Nanobody design against Bifidobacterium holo-[acyl-carrier-protein] synthase

The surface this nanobody covers on Bifidobacterium holo-[acyl-carrier-protein] synthase consists of a helix, the loop that follows it and a nearby loop from earlier in the chain. All structures and effects on binding described here are computed, and none has been tested by experiment.

Target sequence: MLGLGHDVVDVGAFAEQLEMPGTRMTRLFSARECRQASLRASIKHDGEALHLAAKWAAKESVVKAWCEALVGRGITERPYTVDDTPWSRIEIVDDATGCPRVVMAAEVHVELCRSLAVTESAEPVWHVSISHDGGIASAVAVLDMRE

Starting nanobody: QVQLVESGGGLVQAGDSLRLSCAASGRIFSNDLMGWFRQALGKEREFVAVILWSGGVTYYTDSVKGRFTISRDNAKNTVYLQMNSLKPEDTAVYYCARDTTYRTGRLSRPESYDYWGQGTQVTVSS

Here is the predicted structure of the unmutated complex.
Amino acid sequence: MLGLGHDVVDVGAFAEQLEMPGTRMTRLFSARECRQASLRASIKHDGEALHLAAKWAAKESVVKAWCEALVGRGITERPYTVDDTPWSRIEIVDDATGCPRVVMAAEVHVELCRSLAVTESAEPVWHVSISHDGGIASAVAVLDMRE
Amino acid sequence: QVQLVESGGGLVQAGDSLRLSCAASGRIFSNDLMGWFRQALGKEREFVAVILWSGGVTYYTDSVKGRFTISRDNAKNTVYLQMNSLKPEDTAVYYCARDTTYRTGRLSRPESYDYWGQGTQVTVSS
């Protein structure tokens, strides 16, 4: 295990930020993520903001796990700045069974591999789990290495 | 000190294939990026493809994905661009690029690369 990240999002506060005039919060998500959040909200008769908050908690957890992996390897270089993080290209999408998966765009995956100095025989892999209850969305992400 | 030499360009017809080569004069290190850019007459240099030297992970611009393949031969310090199903729109001077300095940000930006080849012309007639 290279890194572990955890994040908690207040769904009410997240929803308020989504509704602010001029918000940039929708830029945090891909079109696919937005469609899945809308579909889930429709099926469960709850709010789209809840499902986007859950994906946001997972994206934050992924970045935290990535940072921990770099720290644990003594690497001080970071591939992205706070303002430059490609949140919509670090996707949290449901697979065929409804489980959340981390899907990185190819450009981000190259940066991940380069930042960790990955060798030809190694492949970084992501694990993510999400829960929400009581107005809180929570996610855990694990960055691991398959040899 | 590091030199990049492209070869394999030429005149071909639409639908043909070409393979470009880029030989480096020195050792390519595991954390280097090697890539291809192209510049059509009157246009800005645009990103085509990149490969991380160790591990072989790749990234392509959308217009060439599925048609072009970047690869490398570690023993020869050479990167290749296999170009299939060529179109007149692929006509350009193709440049090999290398980044040895590890920069954060965009792999598709020419400014991210510190070494360049002289270019090789690819012309695709209709």

Numbering runs sequentially along each chain, with no antibody scheme. At the start, the binder's CDR2 lies along target residues A106 to V118, CDR1 and CDR3 meet at target R114, and CDR3 also reaches target P79. Every change is to the binder, and each design is built on and compared with the running best.

The first design makes L52Y in CDR2, where the leucine rests against target C113 and R114. It is predicted to improve binding greatly and becomes the running best. The tyrosine keeps those contacts, reaches target V118 and hydrogen bonds to its backbone, while binder S54 and V57 gain contacts with target E120 and H109. A longer side chain with a polar tip seems to bridge the helix and the following loop.

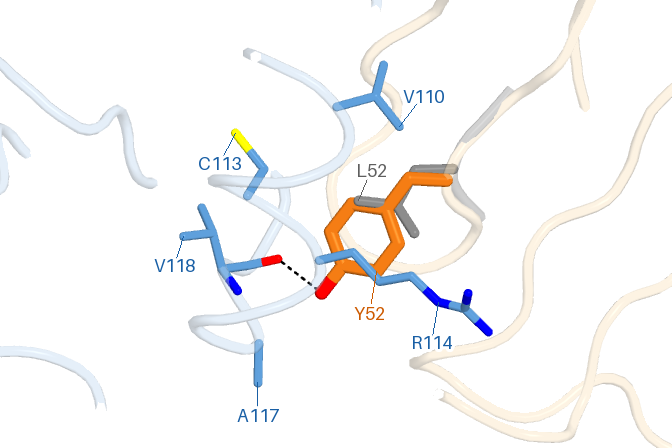
L52Y beside target C113, R114 and V118, with the old side chain gray, the new one orange and target residues blue. In every panel, a dashed line is a polar contact in that particular model; the text counts only contacts that most of the models share.

S54G alters a CDR2 serine whose backbone hydrogen bonds to that of target E120. This is expected to help, and the running best now carries L52Y+S54G. The hydrogen bond survives, so the benefit may come from less crowding or from glycine's greater backbone freedom.

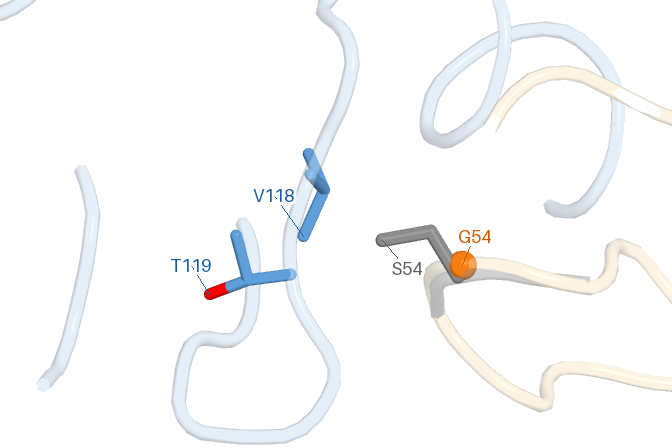
S54G near target V118 and T119.

In CDR3, T104S trims a threonine that lies against target P79 and Y80. The change is predicted to be harmless but brings no gain, so it is set aside. The serine only grazes that loop, while binder Y52 picks up target A117. The threonine's methyl group apparently matters little.

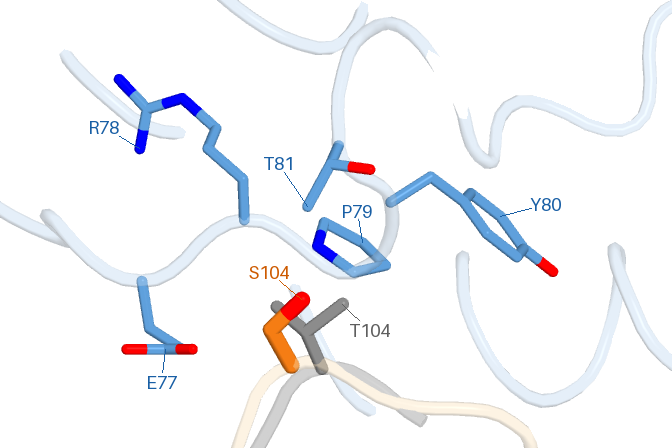
T104S beside target residues E77 to T81.

G55Q adds a side chain where CDR2 only brushes target V118, T119 and E120. It is expected to hurt badly. The glutamine does settle against V118 and T119 and hydrogen bonds to the backbone of target A122, so the contacts do not explain the loss. The turn may need a shape that glycine adopts more easily.

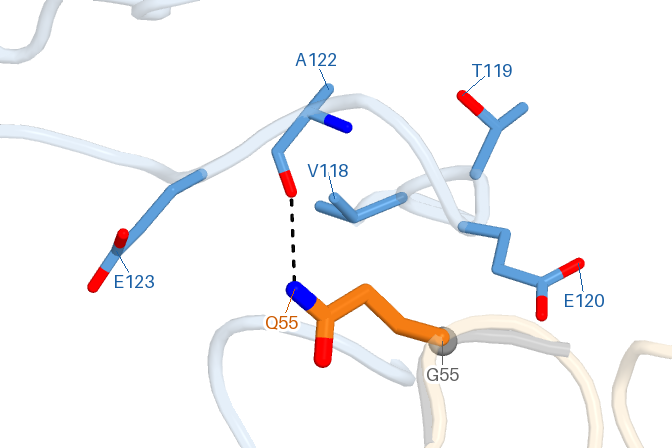
G55Q with target V118, T119, E120 and A122.

Y59N+D99L replaces a CDR2 tyrosine lying on target A106 and E107, along with a CDR3 aspartate that holds target R114 through a salt bridge and a backbone hydrogen bond. The pair is predicted to impair binding severely, and no reliable model of the complex emerges. An aromatic ring and a charge disappear together, so this design alone cannot say which matters.

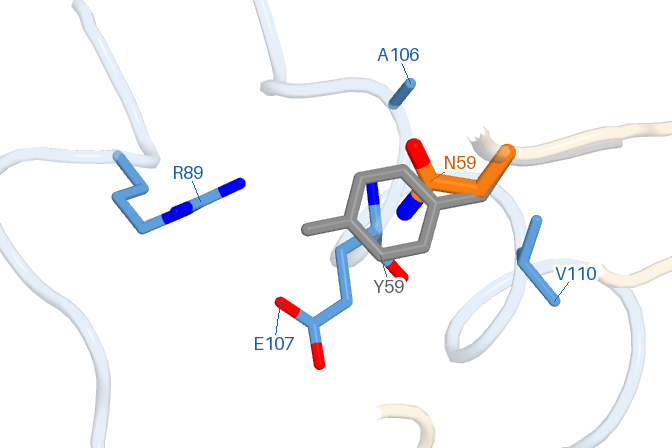
Y59N overlaid on the earlier design's pose, near target A106, E107 and V110.

L107Y changes a CDR3 leucine that sits among target E107, V110 and E111, with its backbone hydrogen bonded to E107. The prediction is that this is very harmful. The binder's placement becomes uncertain, perhaps because the ring is too large for the space against the helix.

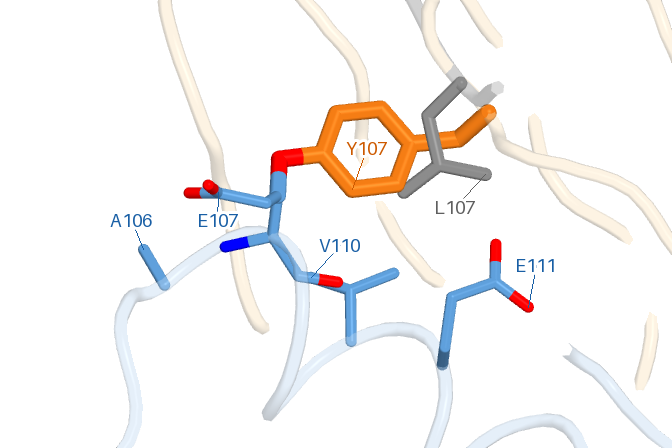
L107Y with target E107, V110 and E111.

T58D+Y59V pairs a change to a threonine at the fringe of target A106 and V110 with a change to the tyrosine on A106 and E107. Together they are expected to hurt considerably. The aspartate stays peripheral, while the valine keeps the tyrosine's partners and adds V110. Valine may be a poor substitute for a broad ring, or the new charge may be unwelcome near an acidic helix; the two are not separated.

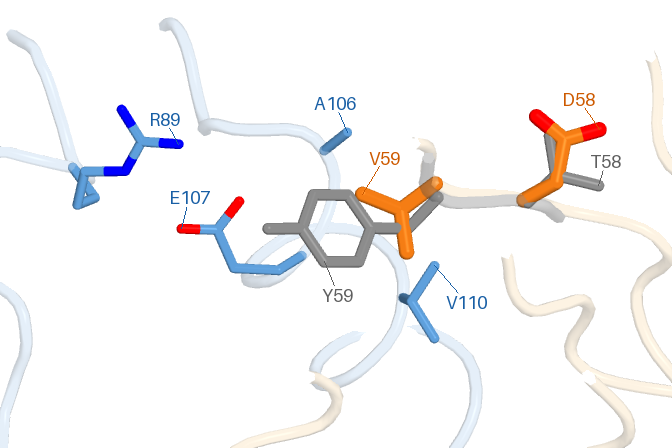
T58D+Y59V near target A106, E107 and V110.

L107D puts an acid in place of the leucine that contacts target E107, V110 and E111. It is predicted to impair binding. The leucine's contacts vanish and the aspartate sits close to E111, so lost packing and charge repulsion probably both contribute. A backbone hydrogen bond gained between binder G105 and target P79 does not make up for them.

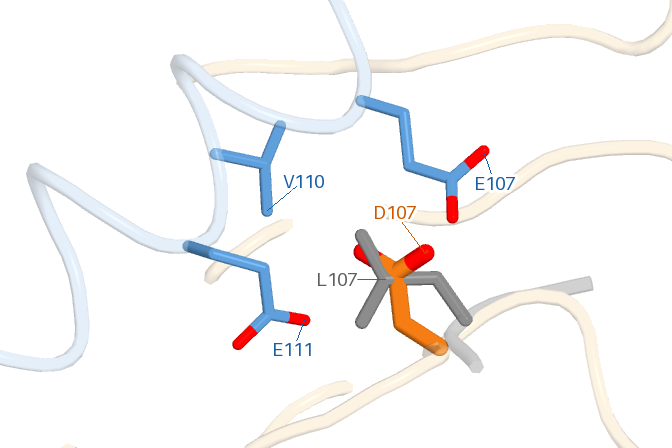
L107D beside target E107, V110 and E111.

D99L, now on its own, replaces the aspartate paired with target R114. It is predicted to be harmless, with no advantage, and is not kept. The leucine leans on R114, binder T101 supplies a backbone hydrogen bond to it, and binder R106 reaches target D84 and P86. The salt bridge thus looks replaceable, which points to Y59N as the likelier source of harm in Y59N+D99L.

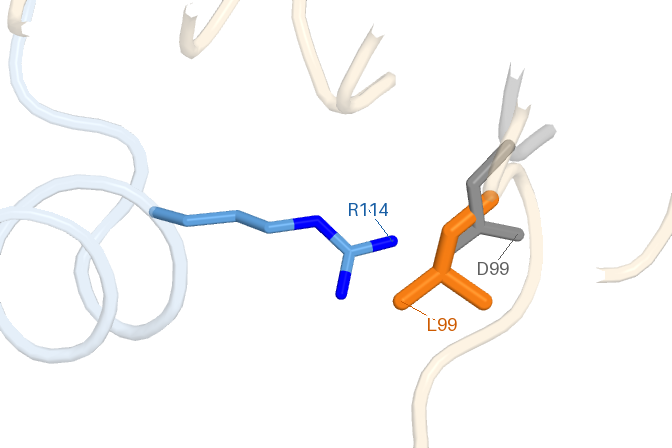
D99L next to target R114.

N31D+L107H changes a CDR1 asparagine whose backbone hydrogen bonds to target R114, plus the leucine on target E107, V110 and E111. This combination is expected to hurt severely, and the modeling gives no dependable arrangement of the two proteins. A poorly fitting ring at 107 would agree with L107Y, but N31D could also be responsible.

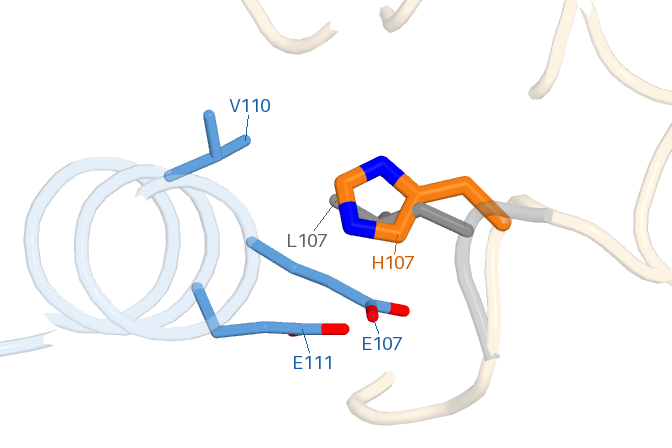
L107H overlaid on the earlier design's pose, with target E107, V110 and E111.

With Y59R, a positive charge replaces the ring lying on target A106 and E107. The design is predicted to be very harmful and cannot be placed on the target with confidence. Although arginine could in principle pair with E107, every design that removes this tyrosine has fared badly, suggesting that its flat face is what suits the helix.

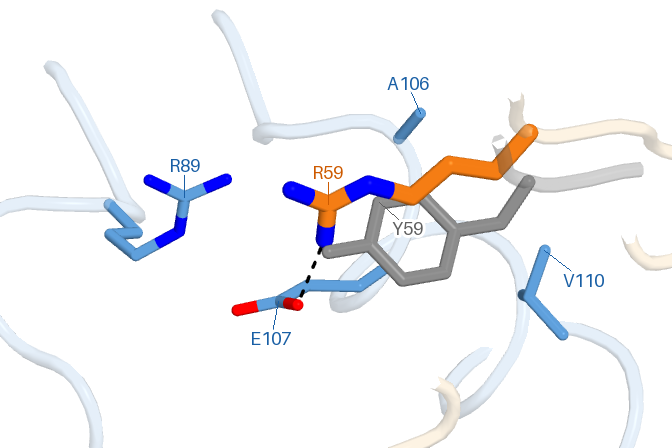
Y59R near target R89, A106, E107 and V110.

S108Y enlarges a CDR3 serine that makes only slight contact with target E107. It is expected neither to help nor to hurt, and the serine stays. The ring lies against E107 and binder R106 hydrogen bonds to the backbone of target D84. There seems to be room here, but little reward for filling it.

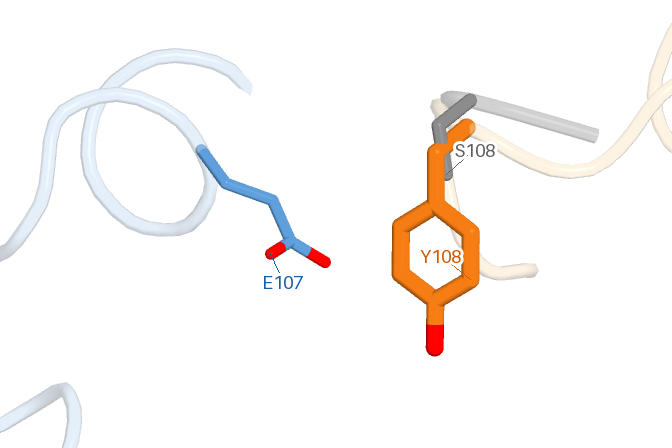
S108Y beside target E107.

Y52Q replaces the tyrosine that covers target C113 and R114 and hydrogen bonds to the V118 backbone. Binding is predicted to be strongly impaired, with no trustworthy bound structure. Glutamine can donate a hydrogen bond, but presumably lacks the reach and broad surface of tyrosine.

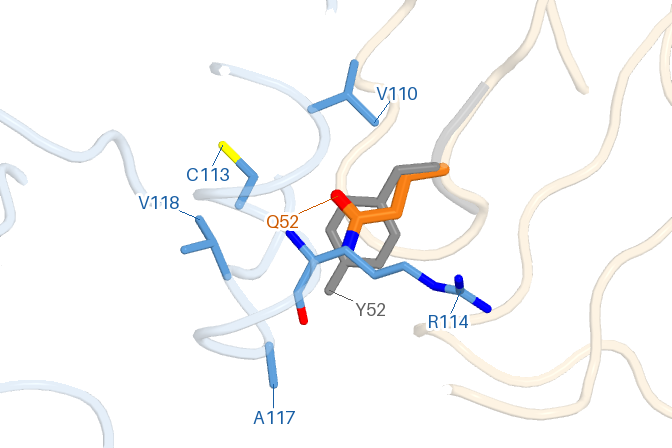
Y52Q overlaid on the earlier design's pose, near target C113, R114 and V118.

G54D introduces an acid at the glycine whose backbone pairs with target E120. It is expected to hurt greatly, and the position of the binder is left unresolved. Crowding, strain in the turn or repulsion from E120 could each account for this.

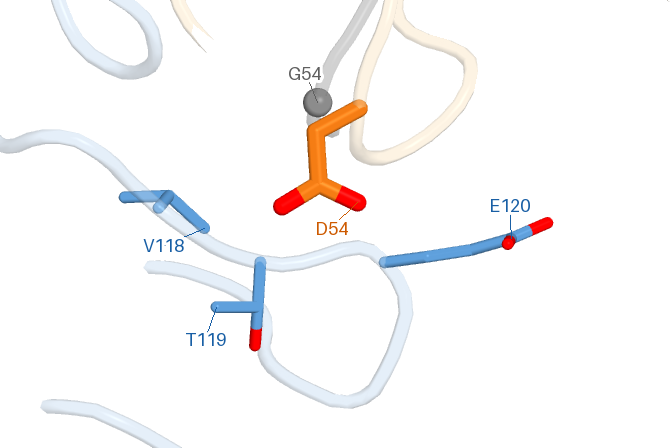
G54D overlaid on the earlier design's pose, with target V118, T119 and E120.

G105M adds a long side chain to a CDR3 glycine that skims target P79 and E111. The change is predicted to be harmless, without improving on the running best. The methionine hardly meets the target. Around it, binder R106, L107 and R109 gain contacts with target P86, E111 and D84, respectively, while binder V57 loses target H109, so the shifts may cancel.

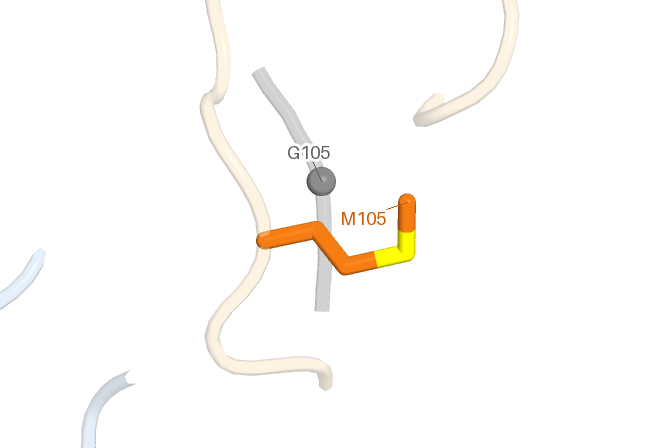
A close-up of G105M, with no target residue near enough to be drawn.

Y52D puts a short acid in place of the tyrosine spanning target C113, R114 and V118. It is predicted to be highly harmful, and no convincing complex is found. Even with R114 nearby, a negative charge does not appear to replace hydrophobic coverage, in keeping with Y52Q.

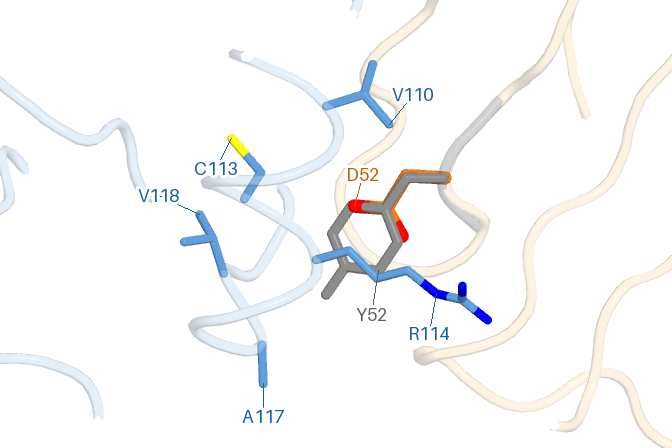
Y52D overlaid on the earlier design's pose, near target C113, R114 and V118.

G54A+D99F adds a methyl group to the glycine bonded to target E120 and swaps the aspartate on target R114 for a ring. The pair is expected to hurt badly and yields no well-defined binding mode. Position 54 seems to prefer no side chain, but phenylalanine may also be too bulky at 99, so neither change can be singled out.

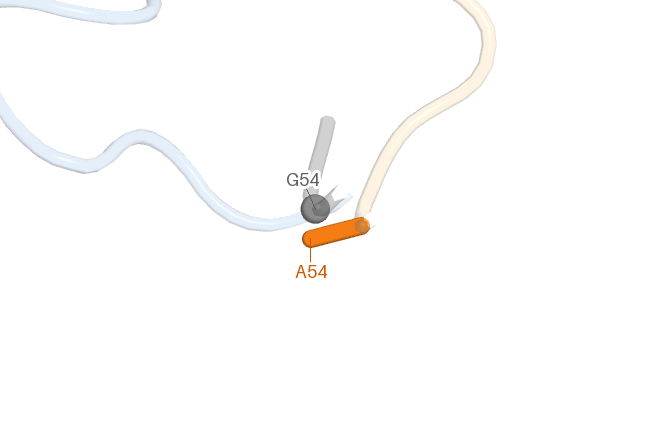
A close-up of G54A overlaid on the earlier design's pose.

Y102N+L107V shrinks two CDR3 residues: a tyrosine resting on target E77, R114 and S115, and the leucine on target E107, V110 and E111. It is predicted to improve binding greatly and becomes the running best. The asparagine both touches and hydrogen bonds to R114. The valine keeps contact with E107 and E111 but not V110, and its backbone hydrogen bond moves to E111. Binder Y52 gains target A117 and binder R106 gains target D84 and P86, though these contacts also appear in designs with no benefit. Smaller side chains may let CDR3 seat better, but neither change is tested alone.

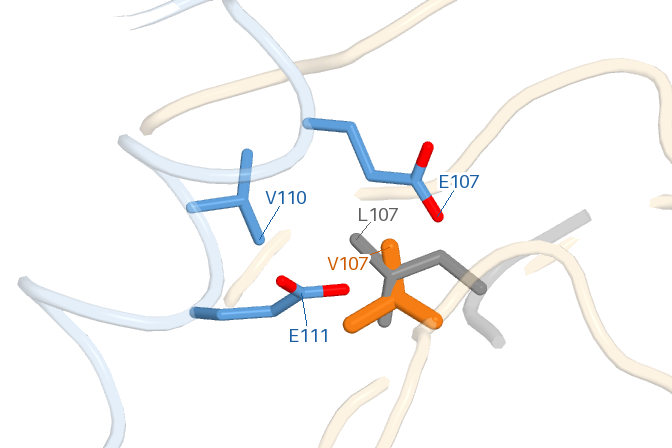
L107V with target E107, V110 and E111.

The best design overall is L52Y+S54G+Y102N+L107V, which has a confidently modeled interface and is predicted to bind far better than the starting nanobody.

Final nanobody: QVQLVESGGGLVQAGDSLRLSCAASGRIFSNDLMGWFRQALGKEREFVAVIYWGGGVTYYTDSVKGRFTISRDNAKNTVYLQMNSLKPEDTAVYYCARDTTNRTGRVSRPESYDYWGQGTQVTVSS

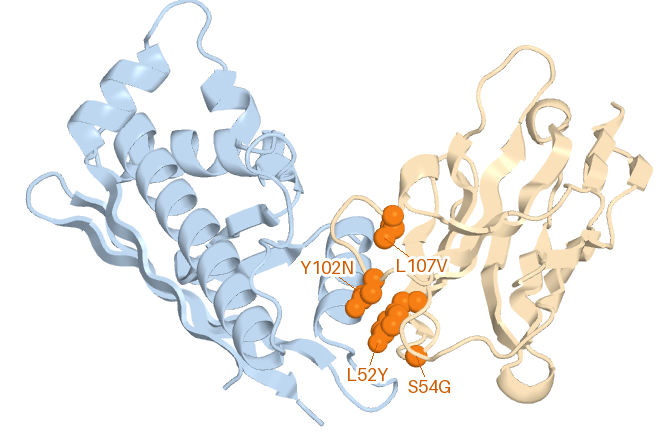
The whole final complex, with the target pale blue, the binder pale orange and side chains that differ from the start as orange spheres.

The predictions favor a binder that covers the target helix from A106 to R114 with aromatic and aliphatic side chains. Binder position 52 does best with tyrosine, spanning target C113 to V118, and position 59 with tyrosine over target A106 and E107, while binder V57 covers the helix between them. Glycine is favored at 54 and 55, beside the target's V118 to E120 loop. Position 107 suits a compact hydrophobic residue, with valine supported only in combination with N102.

Target R114 is the center of the polar contacts, engaged by binder N31, D99 and N102, although leucine is tolerated at 99. At the edges, binder R72 pairs with target E120, and binder R106 and R109 with target D84, but no design tests those arginines. Binder positions 104, 105 and 108 accept the changes tried without gain. The predictions argue against replacing either key tyrosine, adding side chains at 54 or 55, and placing a ring or an acid at 107.